Design review of a minibinder against a bacterial DUF2695 protein

The target was a bacterial protein containing a DUF2695 domain, and the binder was a helical miniprotein of 91 residues. All structures and binding effects described here were predicted by computation, and none was measured.

Target sequence: MAKNNDKAHQRALKNAWKQQQQEAFEADLPMTRPLFQLLFDYLDREVDKKGCDHSLTLTKRLLAERGVENAEAVIAWLNDNGGYCDCEVLFNVEEKFE

Starting binder sequence: NKKKKRYKKKLKIIIKLAKEYVKSESYKKNKKKVKKGKKFIKAYLRANKLKYNMLFKYYNALKKVFPNLSRKKLRDILYYVLYKIIKKINQ

Backbone model:
């Protein structure tokens, strides 16, 4: 009985911590979720056709085509979140939005 | 060349295992194993200084086999299958 109450309390604390982390993530986004979705969809199509040159070439192309004014901040944010190349954006960065 | 032949052989194994896993729907029931496999594969790539473009090639092949699965599910399946393959080799 007491052991089960401690387990439920610790689960509640873990869930609150996860929610705070998610809220911090949302607050720190350098551009909108729809624009990130557009980027991920674009990369899913274009990396297959054009390959990955181990950099953010296609990502930078999309940001430029969409007129993203803070592209350097977006690139820095991607790097901080495991995206150093177009493949990593799909494999490391997109999973943070799931 | 030897790299291309090894890639195609490994791809056949990946596709076979992915089909068996999807058919059994075990990927839906083994969230902990999928998470463990993802952590292992990411550490394996880092430790061996491997690039993610290889993962993307396998991912694209799986996408063609399973056109109705989301990107999330395709990545999860790939991580799980690669984890199983590498753990078996290391035994």
């Amino acid at each position: 009985m007491a052991k089960n109450n401690d387990k439920a309390h610790q689960r509640a604390l873990k869930n609150a911590w996860k929610q705070q982390q998610q809220e911090a993530f949302e607050a720190d986004l350098p551009m909108t979720r729809p624009l990130f979705q557009l980027l991920f969809d674009y990369l899913d199509r274009e990396v297959d056709k054009k390959g990955c040159d181990h950099s953010l070439t296609l990502t930078k192309r999309l940001l430029a085509e969409r007129g993203v004014e803070n592209a350097e901040a977006v690139i820095a944010w991607l790097n901080d979140n495991g995206g150093y190349c177009d493949c990593e954006v799909l494999f490391n960065v997109e999973e943070k939005f799931e | 060349n030897k790299k291309k032949k090894r890639y195609k052989k490994k791809l056949k194994i990946i596709i076979k295992l992915a089909k068996e896993y999807v058919k059994s729907e075990s990927y839906k029931k083994n969230k902990k194993k999928v998470k463990k496999g993802k952590k292992f594969i990411k550490a394996y790539l880092r430790a061996n200084k491997l690039k993610y473009n290889m993962l993307f090639k396998y991912y694209n092949a799986l996408k063609k086999v399973f056109p109705n699965l989301s990107r999330k599910k395709l990545r999860d399946i790939l991580y799980y299958v690669l984890y199983k393959i590498i753990k078996k080799i290391n035994q």

The target site was mostly helical. It combined an acidic stretch (D41, D44, D48), a second acidic group (E94, E95, E98) and nonpolar side chains (F40, V47, L90, F91), along with C87, E88, N92 and the loop residues C52 and H54. The starting binder met it with helices 2, 3 and 4 and the loop before helix 3. Every mutation below was in the binder and was made on the best design so far, called the reference, which was at first the starting design.

Trial 1. N53S, N60Y and V81A together left the ranking about the same. On helix 3, N60 had hydrogen-bonded to target D48, whereas the longer Y60 bonded to the backbone of D44 and D48 and lay against V47. S53 only grazed the target loop, and position 81 stayed out of contact. Binder L55 lost target F91 and binder K63 lost its backbone bond to D44, so gains and losses may have cancelled. The reference was unchanged.

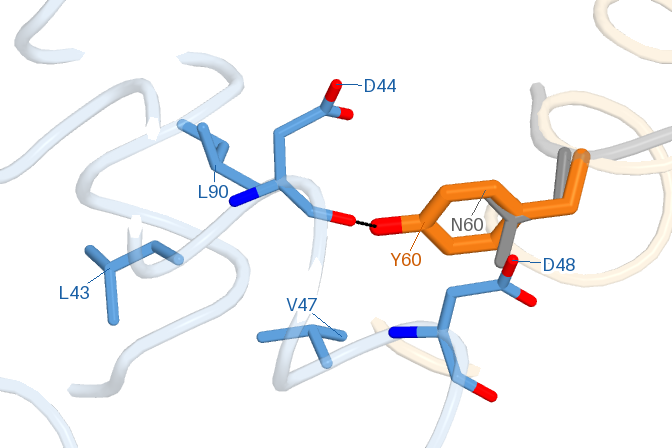
N60Y near target D44, V47 and D48, with the old side chain in gray, the new one in orange and target residues in blue. Here and below, any dashes link polar atoms that lie close in one sampled model; some don't hold up in repeat predictions, and the text doesn't count them.

Trial 2. The predicted effect of I41T, K51P and R75K was roughly neutral. On helix 4, K75 kept the arginine's hydrogen bond to the target L90 backbone, its contact with F91 and its salt bridge to E94, giving up the bridge to E98. P51 only brushed target H54, and binder position 41 made no lasting contact. Lysine seemed an adequate substitute for arginine, but the mutations were not kept.

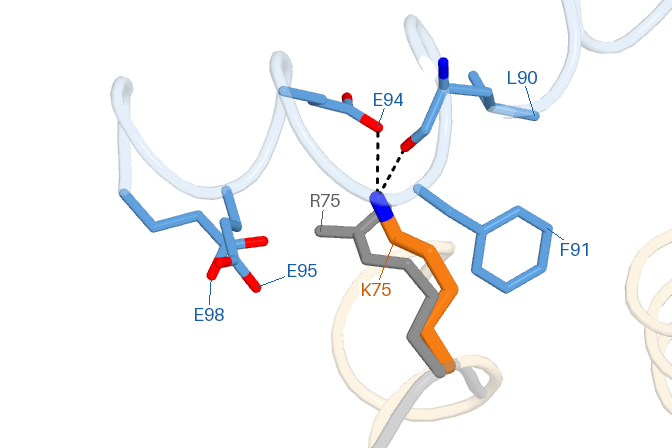
R75K with target L90, F91, E94 and E98.

Trial 3. R75Q with Y79H ranked far lower. Q75 still reached the target L90 backbone and F91, but a neutral amide could not form the salt bridges to E94 and E98. H79 touched F91 as the tyrosine had, while binder K42 and Y52 lost their hydrogen bonds to target N92. The missing charge was a likely cause, although Y79H may have contributed.

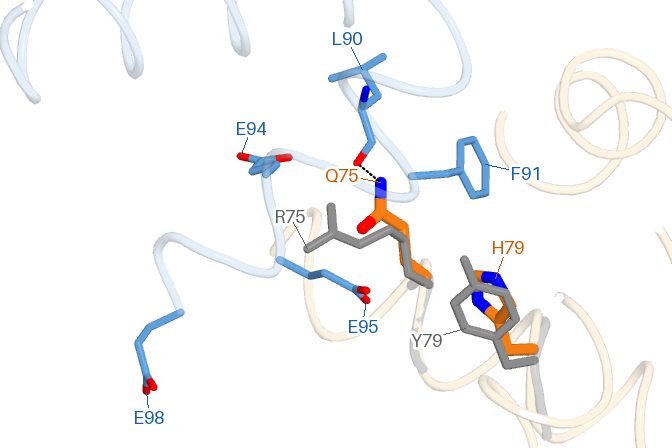
R75Q and Y79H with target L90, F91, E94 and E98.

Trial 4. K51P with N53S was predicted to stabilize the complex. P51, in the loop, retained the contact with target H54. S53 shifted from H54 to target C52, and binder Y52 gained contact with C87. Proline restricts a loop and serine often suits the start of a helix, so the pair may have seated helix 3 better. Each had already appeared in a neutral trial, and neither could take the credit alone. Both were carried into the new reference.

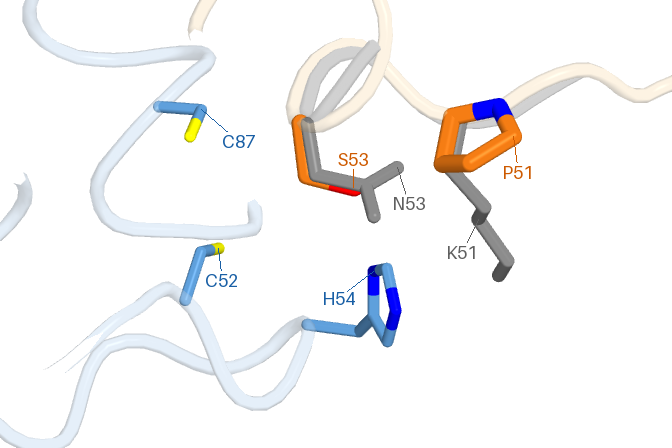
N53S and K51P with target C52, H54 and C87.

Trial 5. Y52M and K72N ranked lower than the reference. M52 still lay against target C87, E88 and F91, but lost both the contact and the hydrogen bond with N92. Tyrosine offers a ring for packing and a hydroxyl for bonding, and methionine probably replaced only the first function. N72 stayed beside target E98 without the lysine's complementary charge, which may also have mattered.

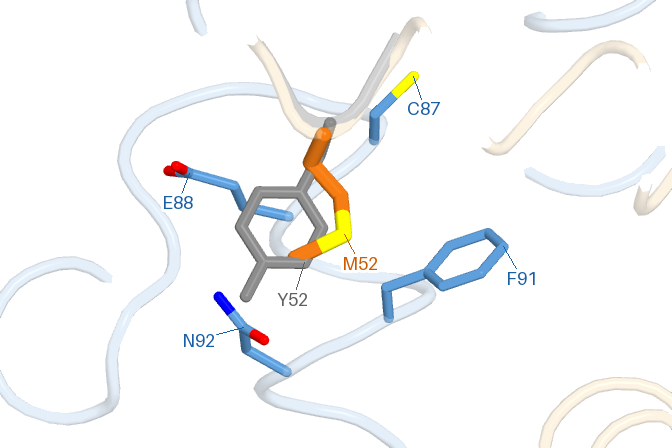
Y52M with target C87, E88, F91 and N92.

Trial 6. For R71Y with R75H, the predicted effect was strongly negative. The variant could not be placed reliably, so its contacts were unknown. In the reference, R71 formed salt bridges with target D41, D44 and E94, and R75 with E94 and E98. Tyrosine and a mostly neutral histidine would leave these carboxylates without their helix 4 partners.

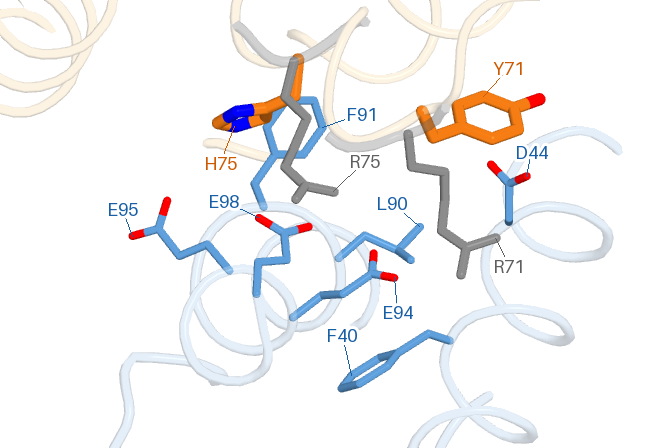
R71Y and R75H overlaid on the reference pose, with target D44, F91, E94 and E98.

Trial 7. F56A, N60Y and R75K ranked higher. F56 had touched target V47, D48, C87, L90 and F91, while A56 made only faint contact with C87 and F91. Y60 lay along D44, V47 and D48 and bonded to the backbone of D44 and D48. K75 added side-chain contact with L90 and kept the E94 salt bridge, though not the one to E98. N60Y and R75K had each appeared in neutral trials with F56 present, so removing that ring may have let the tyrosine, one helical turn away, settle more closely. This remained an inference, and all three mutations entered the reference.

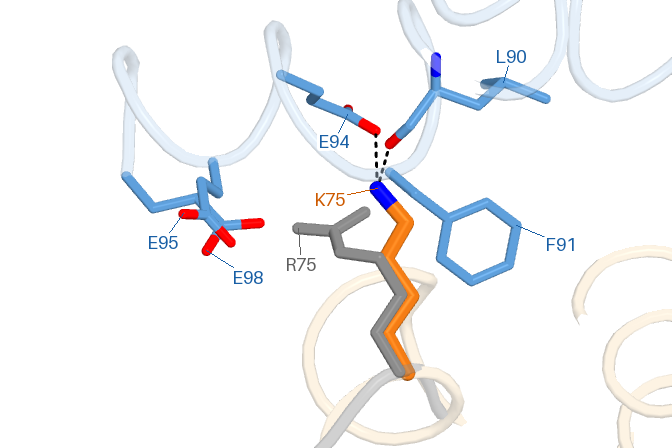
R75K with target L90, F91, E94 and E98.

Trial 8. R71Q and K75R were predicted to destabilize the complex. Q71 merely touched target D44, losing the contact with F40 and the salt bridges to D41, D44 and E94. R75 regained the E98 bridge but no longer engaged L90. Since arginine at 75 had served in earlier references, the lost charge at 71 was the likelier cause.

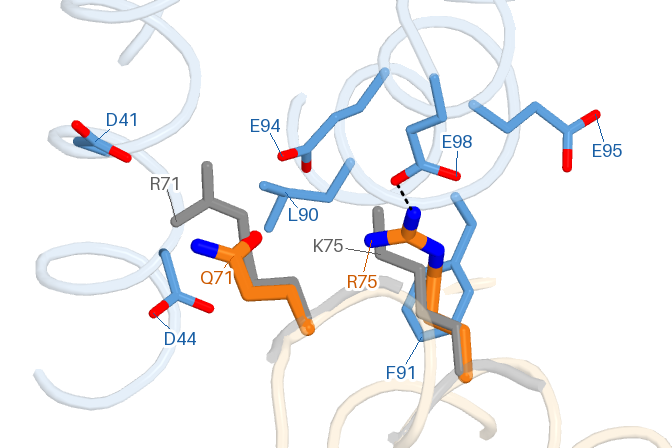
R71Q and K75R with target D41, D44, L90, E94 and E98.

Trial 9. With Y60L and Y79R, the design ranked lower. L60 kept contact with target V47 and D48 but had no hydroxyl to bond to the backbone. R79 left target F91 for a salt bridge with E95, while binder K42 lost its links to E95 and N92. The added charge therefore seemed to replace an existing pairing, at the cost of an aromatic contact.

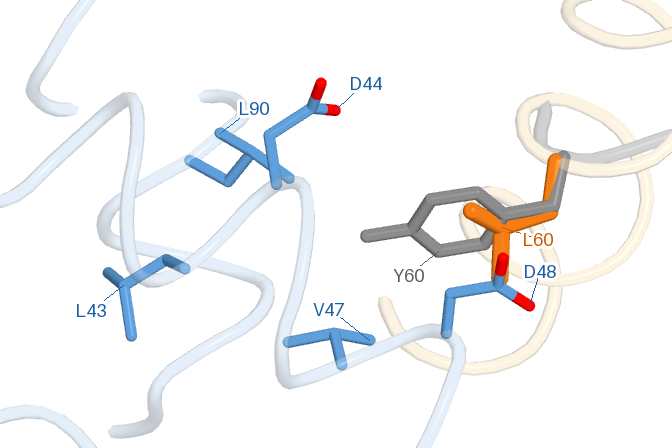
Y60L with target D44, V47 and D48.

Trial 10. P51I with Y59F had a negative predicted effect. I51 still touched target H54 and F59 still touched F91, but removing the hydroxyl at 59 removed its hydrogen bond to D44. Binder Y60 picked up a bond to D44 while losing one to the D48 backbone, and binder R71 lost packing against F40 and D41. The missing hydroxyl or a more flexible loop could have been responsible.

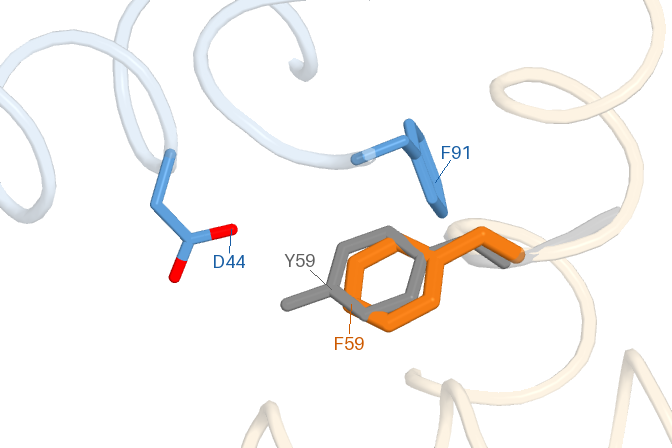
Y59F with target D44 and F91.

Trial 11. R71D and K75H ranked far below the reference. No dependable binding arrangement emerged. An aspartate at 71 would face target D41, D44 and E94 with a like charge, and histidine would be a poor substitute for the K75 salt bridge to E94. Repulsion and lost charge pairing were plausible explanations.

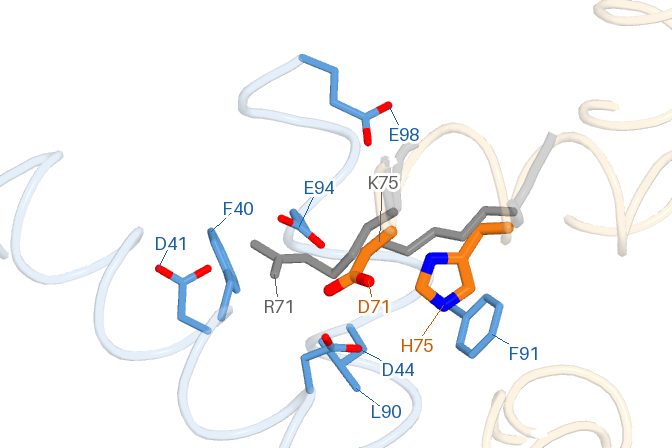
R71D and K75H overlaid on the reference pose, with target D41, D44, L90 and E94.

Trial 12. Y52L, R71Y and Y79H were predicted to destabilize the complex severely. The variant's position on the target was too uncertain to read contacts from. Leucine could not supply the Y52 hydrogen bond to target N92, tyrosine lacked the charge of R71, and histidine offered F91 a smaller ring. Here K75 was intact, which suggested that it could not hold the interface against these losses.

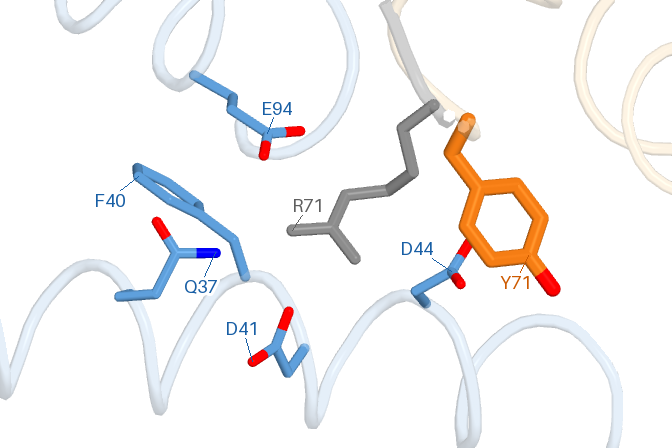
R71Y overlaid on the reference pose, with target F40, D41, D44 and E94.

Trial 13. The combination of A56I, R71V and K75R ranked much lower. The short, nonpolar V71 hardly reached target D44 and E94 and formed no salt bridges. I56 made fuller contact with C87 and F91, but binder Y60 lost its packing against D44. R75 bridged to E94 and E98, yet, as in trial 8, it did not appear to compensate for the loss of R71.

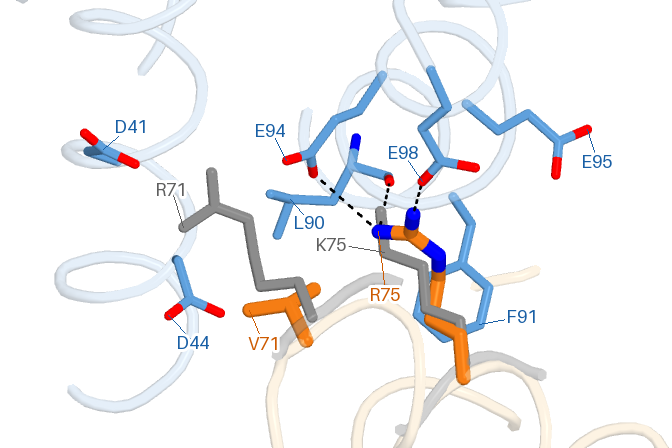
K75R and R71V with target D41, D44, E94 and E98.

Trial 14. P51K, L55R and K63N had a large negative predicted effect. The prediction did not settle on a trustworthy pose. Lysine at 51 had been compatible with the starting interface, which put more suspicion on the other mutations. L55R placed a charge where leucine had rested against target F91, and K63N removed the charge paired with target D44. The trial could not separate their effects.

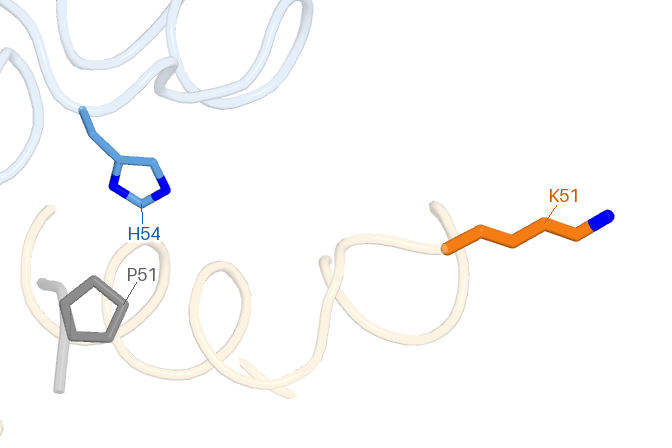
P51K overlaid on the reference pose, with target H54.

Trial 15. N48P, Y60N and K75R ranked lower. N60 touched only target D48, without the tyrosine's backbone bonds or its reach to V47, and R75 exchanged its L90 contacts for a salt bridge to E98. With A56 present, returning to asparagine probably left the V47 patch poorly covered. Binder position 48 made no lasting contact, but a proline in helix 2 could have distorted the fold, and binder P51 and Y79 did lose target H54 and F91, respectively.

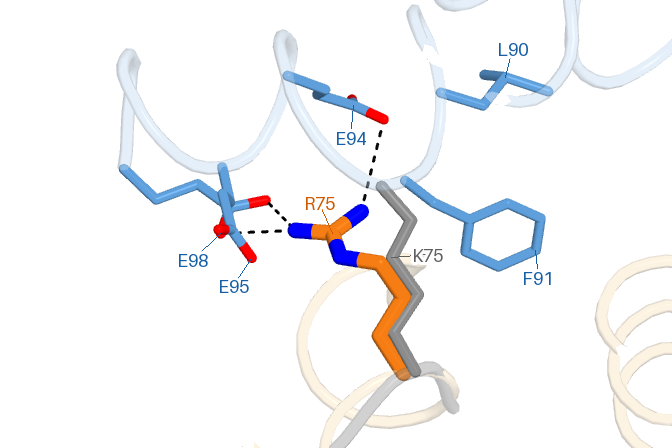
K75R with target L90, F91, E94 and E98.

Trial 16. K42I with K75Y was predicted to be strongly destabilizing. On helix 2, K42 had hydrogen-bonded to target N92 and paired with E95, whereas I42 only skimmed N92. Y75 kept the L90 backbone bond and the F91 contact, but offered E94 a hydrogen bond in place of a salt bridge. Binder Y79 also lost F91. Neutral contacts seemed insufficient beside these glutamates.

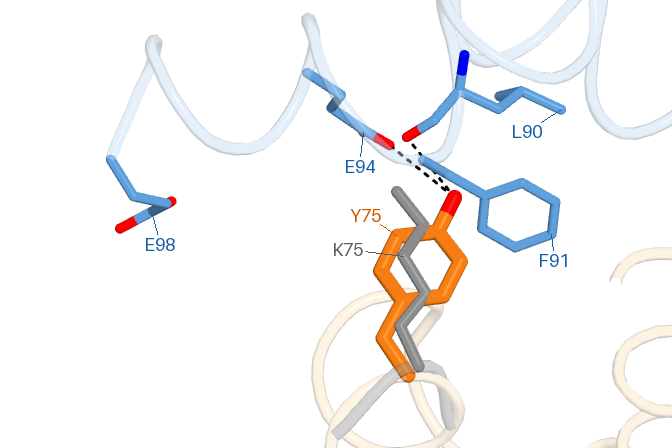
K75Y with target L90, F91 and E94.

Trial 17. After K42T, A56M and Y59M, the design ranked far lower. T42 fell out of contact, leaving behind target N92 and E95. M59 stayed against F91 but lost the hydrogen bond to D44, and binder Y52 lost its bond to N92. M56 reached V47, C87, L90 and F91, much as the original phenylalanine had, but the added nonpolar contact apparently did not offset the polar losses.

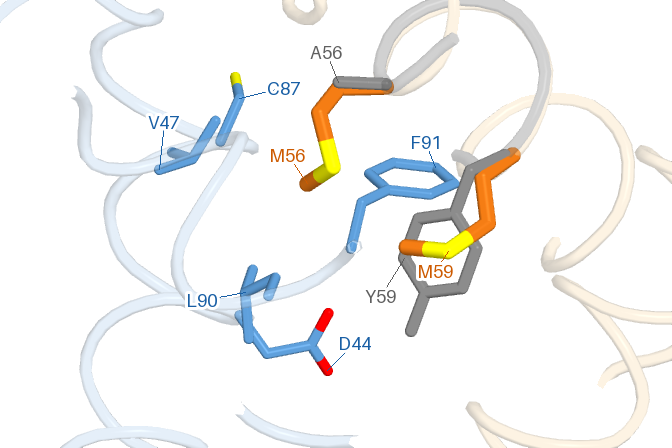
A56M and Y59M with target D44, V47, C87, L90 and F91.

Trial 18. The predicted effect of K42R, Y60Q and K72Y was negative. R42 preserved the links to target N92 and E95 and added a bond to the F91 backbone. Y72 spread across E94, E95 and E98, although without a positive charge. Q60 touched only D48, losing V47 and the backbone bonds. That loss fitted trials 9 and 15, but the other mutations could not be cleared.

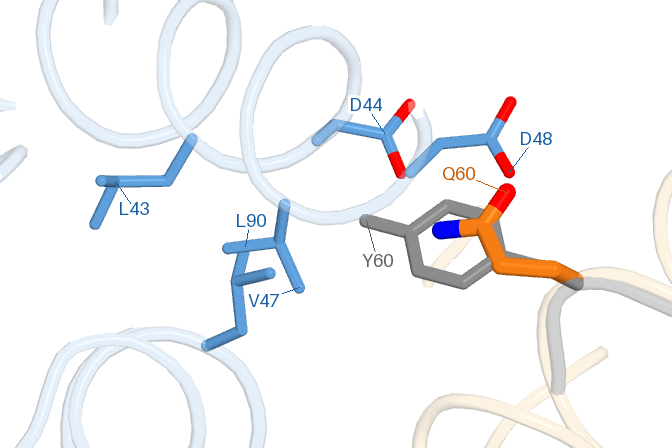
Y60Q with target D44, V47 and D48.

Trial 19. Y60R, R71I and K75M ranked far lower. The complex was too uncertain for contacts to be assigned. Isoleucine and methionine could not pair with target D41, D44 or E94 as R71 and K75 had, and arginine removed the ring beside V47. A new positive charge at 60 did not appear to replace those taken from helix 4.

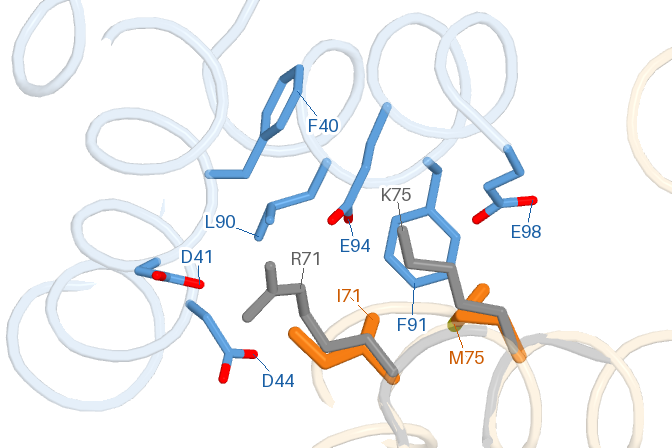
R71I and K75M overlaid on the reference pose, with target D41, D44, L90 and E94.

The best design overall was the reference from trial 7, which carried K51P, N53S, F56A, N60Y and R75K. It ranked higher than the starting design, and its interface was predicted with confidence.

Final binder sequence: NKKKKRYKKKLKIIIKLAKEYVKSESYKKNKKKVKKGKKFIKAYLRANKLPYSMLAKYYYALKKVFPNLSRKKLKDILYYVLYKIIKKINQ

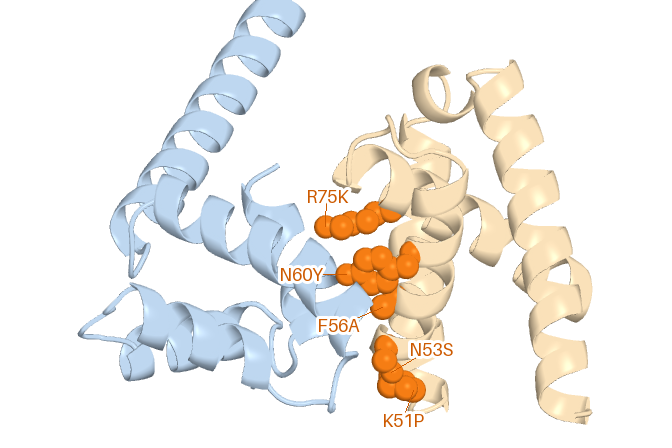
The whole final complex, with the target in pale blue, the binder in pale orange and side chains that differ from the start as orange spheres.

The predictions favored a binder that covered target F91 with nonpolar groups and met the surrounding carboxylates with long, positive side chains. The most consistent pattern was at binder position 71, where arginine spanned target D41, D44 and E94 and every variant that replaced it ranked lower. Position 75 suited lysine or arginine, paired with target E94. Binder K42 linked target N92 and E95, K63 paired with D44, and K72 lay beside E98.

The predictions also favored tyrosines that could both pack and hydrogen-bond: binder Y52 at target F91 and N92, Y59 at F91 and D44, and Y60 along D44, V47 and D48. Binder L55 and Y79 completed the cover over F91. Alanine at 56 accompanied Y60 in the best design, as did proline at 51 and serine at 53 near the target loop. Because mutations always came in groups, these preferences were inferred from combinations. On that evidence, the changes to avoid were neutral or acidic residues at 71 and 75, uncharged replacements for K42, removal of the tyrosine hydroxyls, and extra bulk at 56 gained at the expense of polar contacts elsewhere.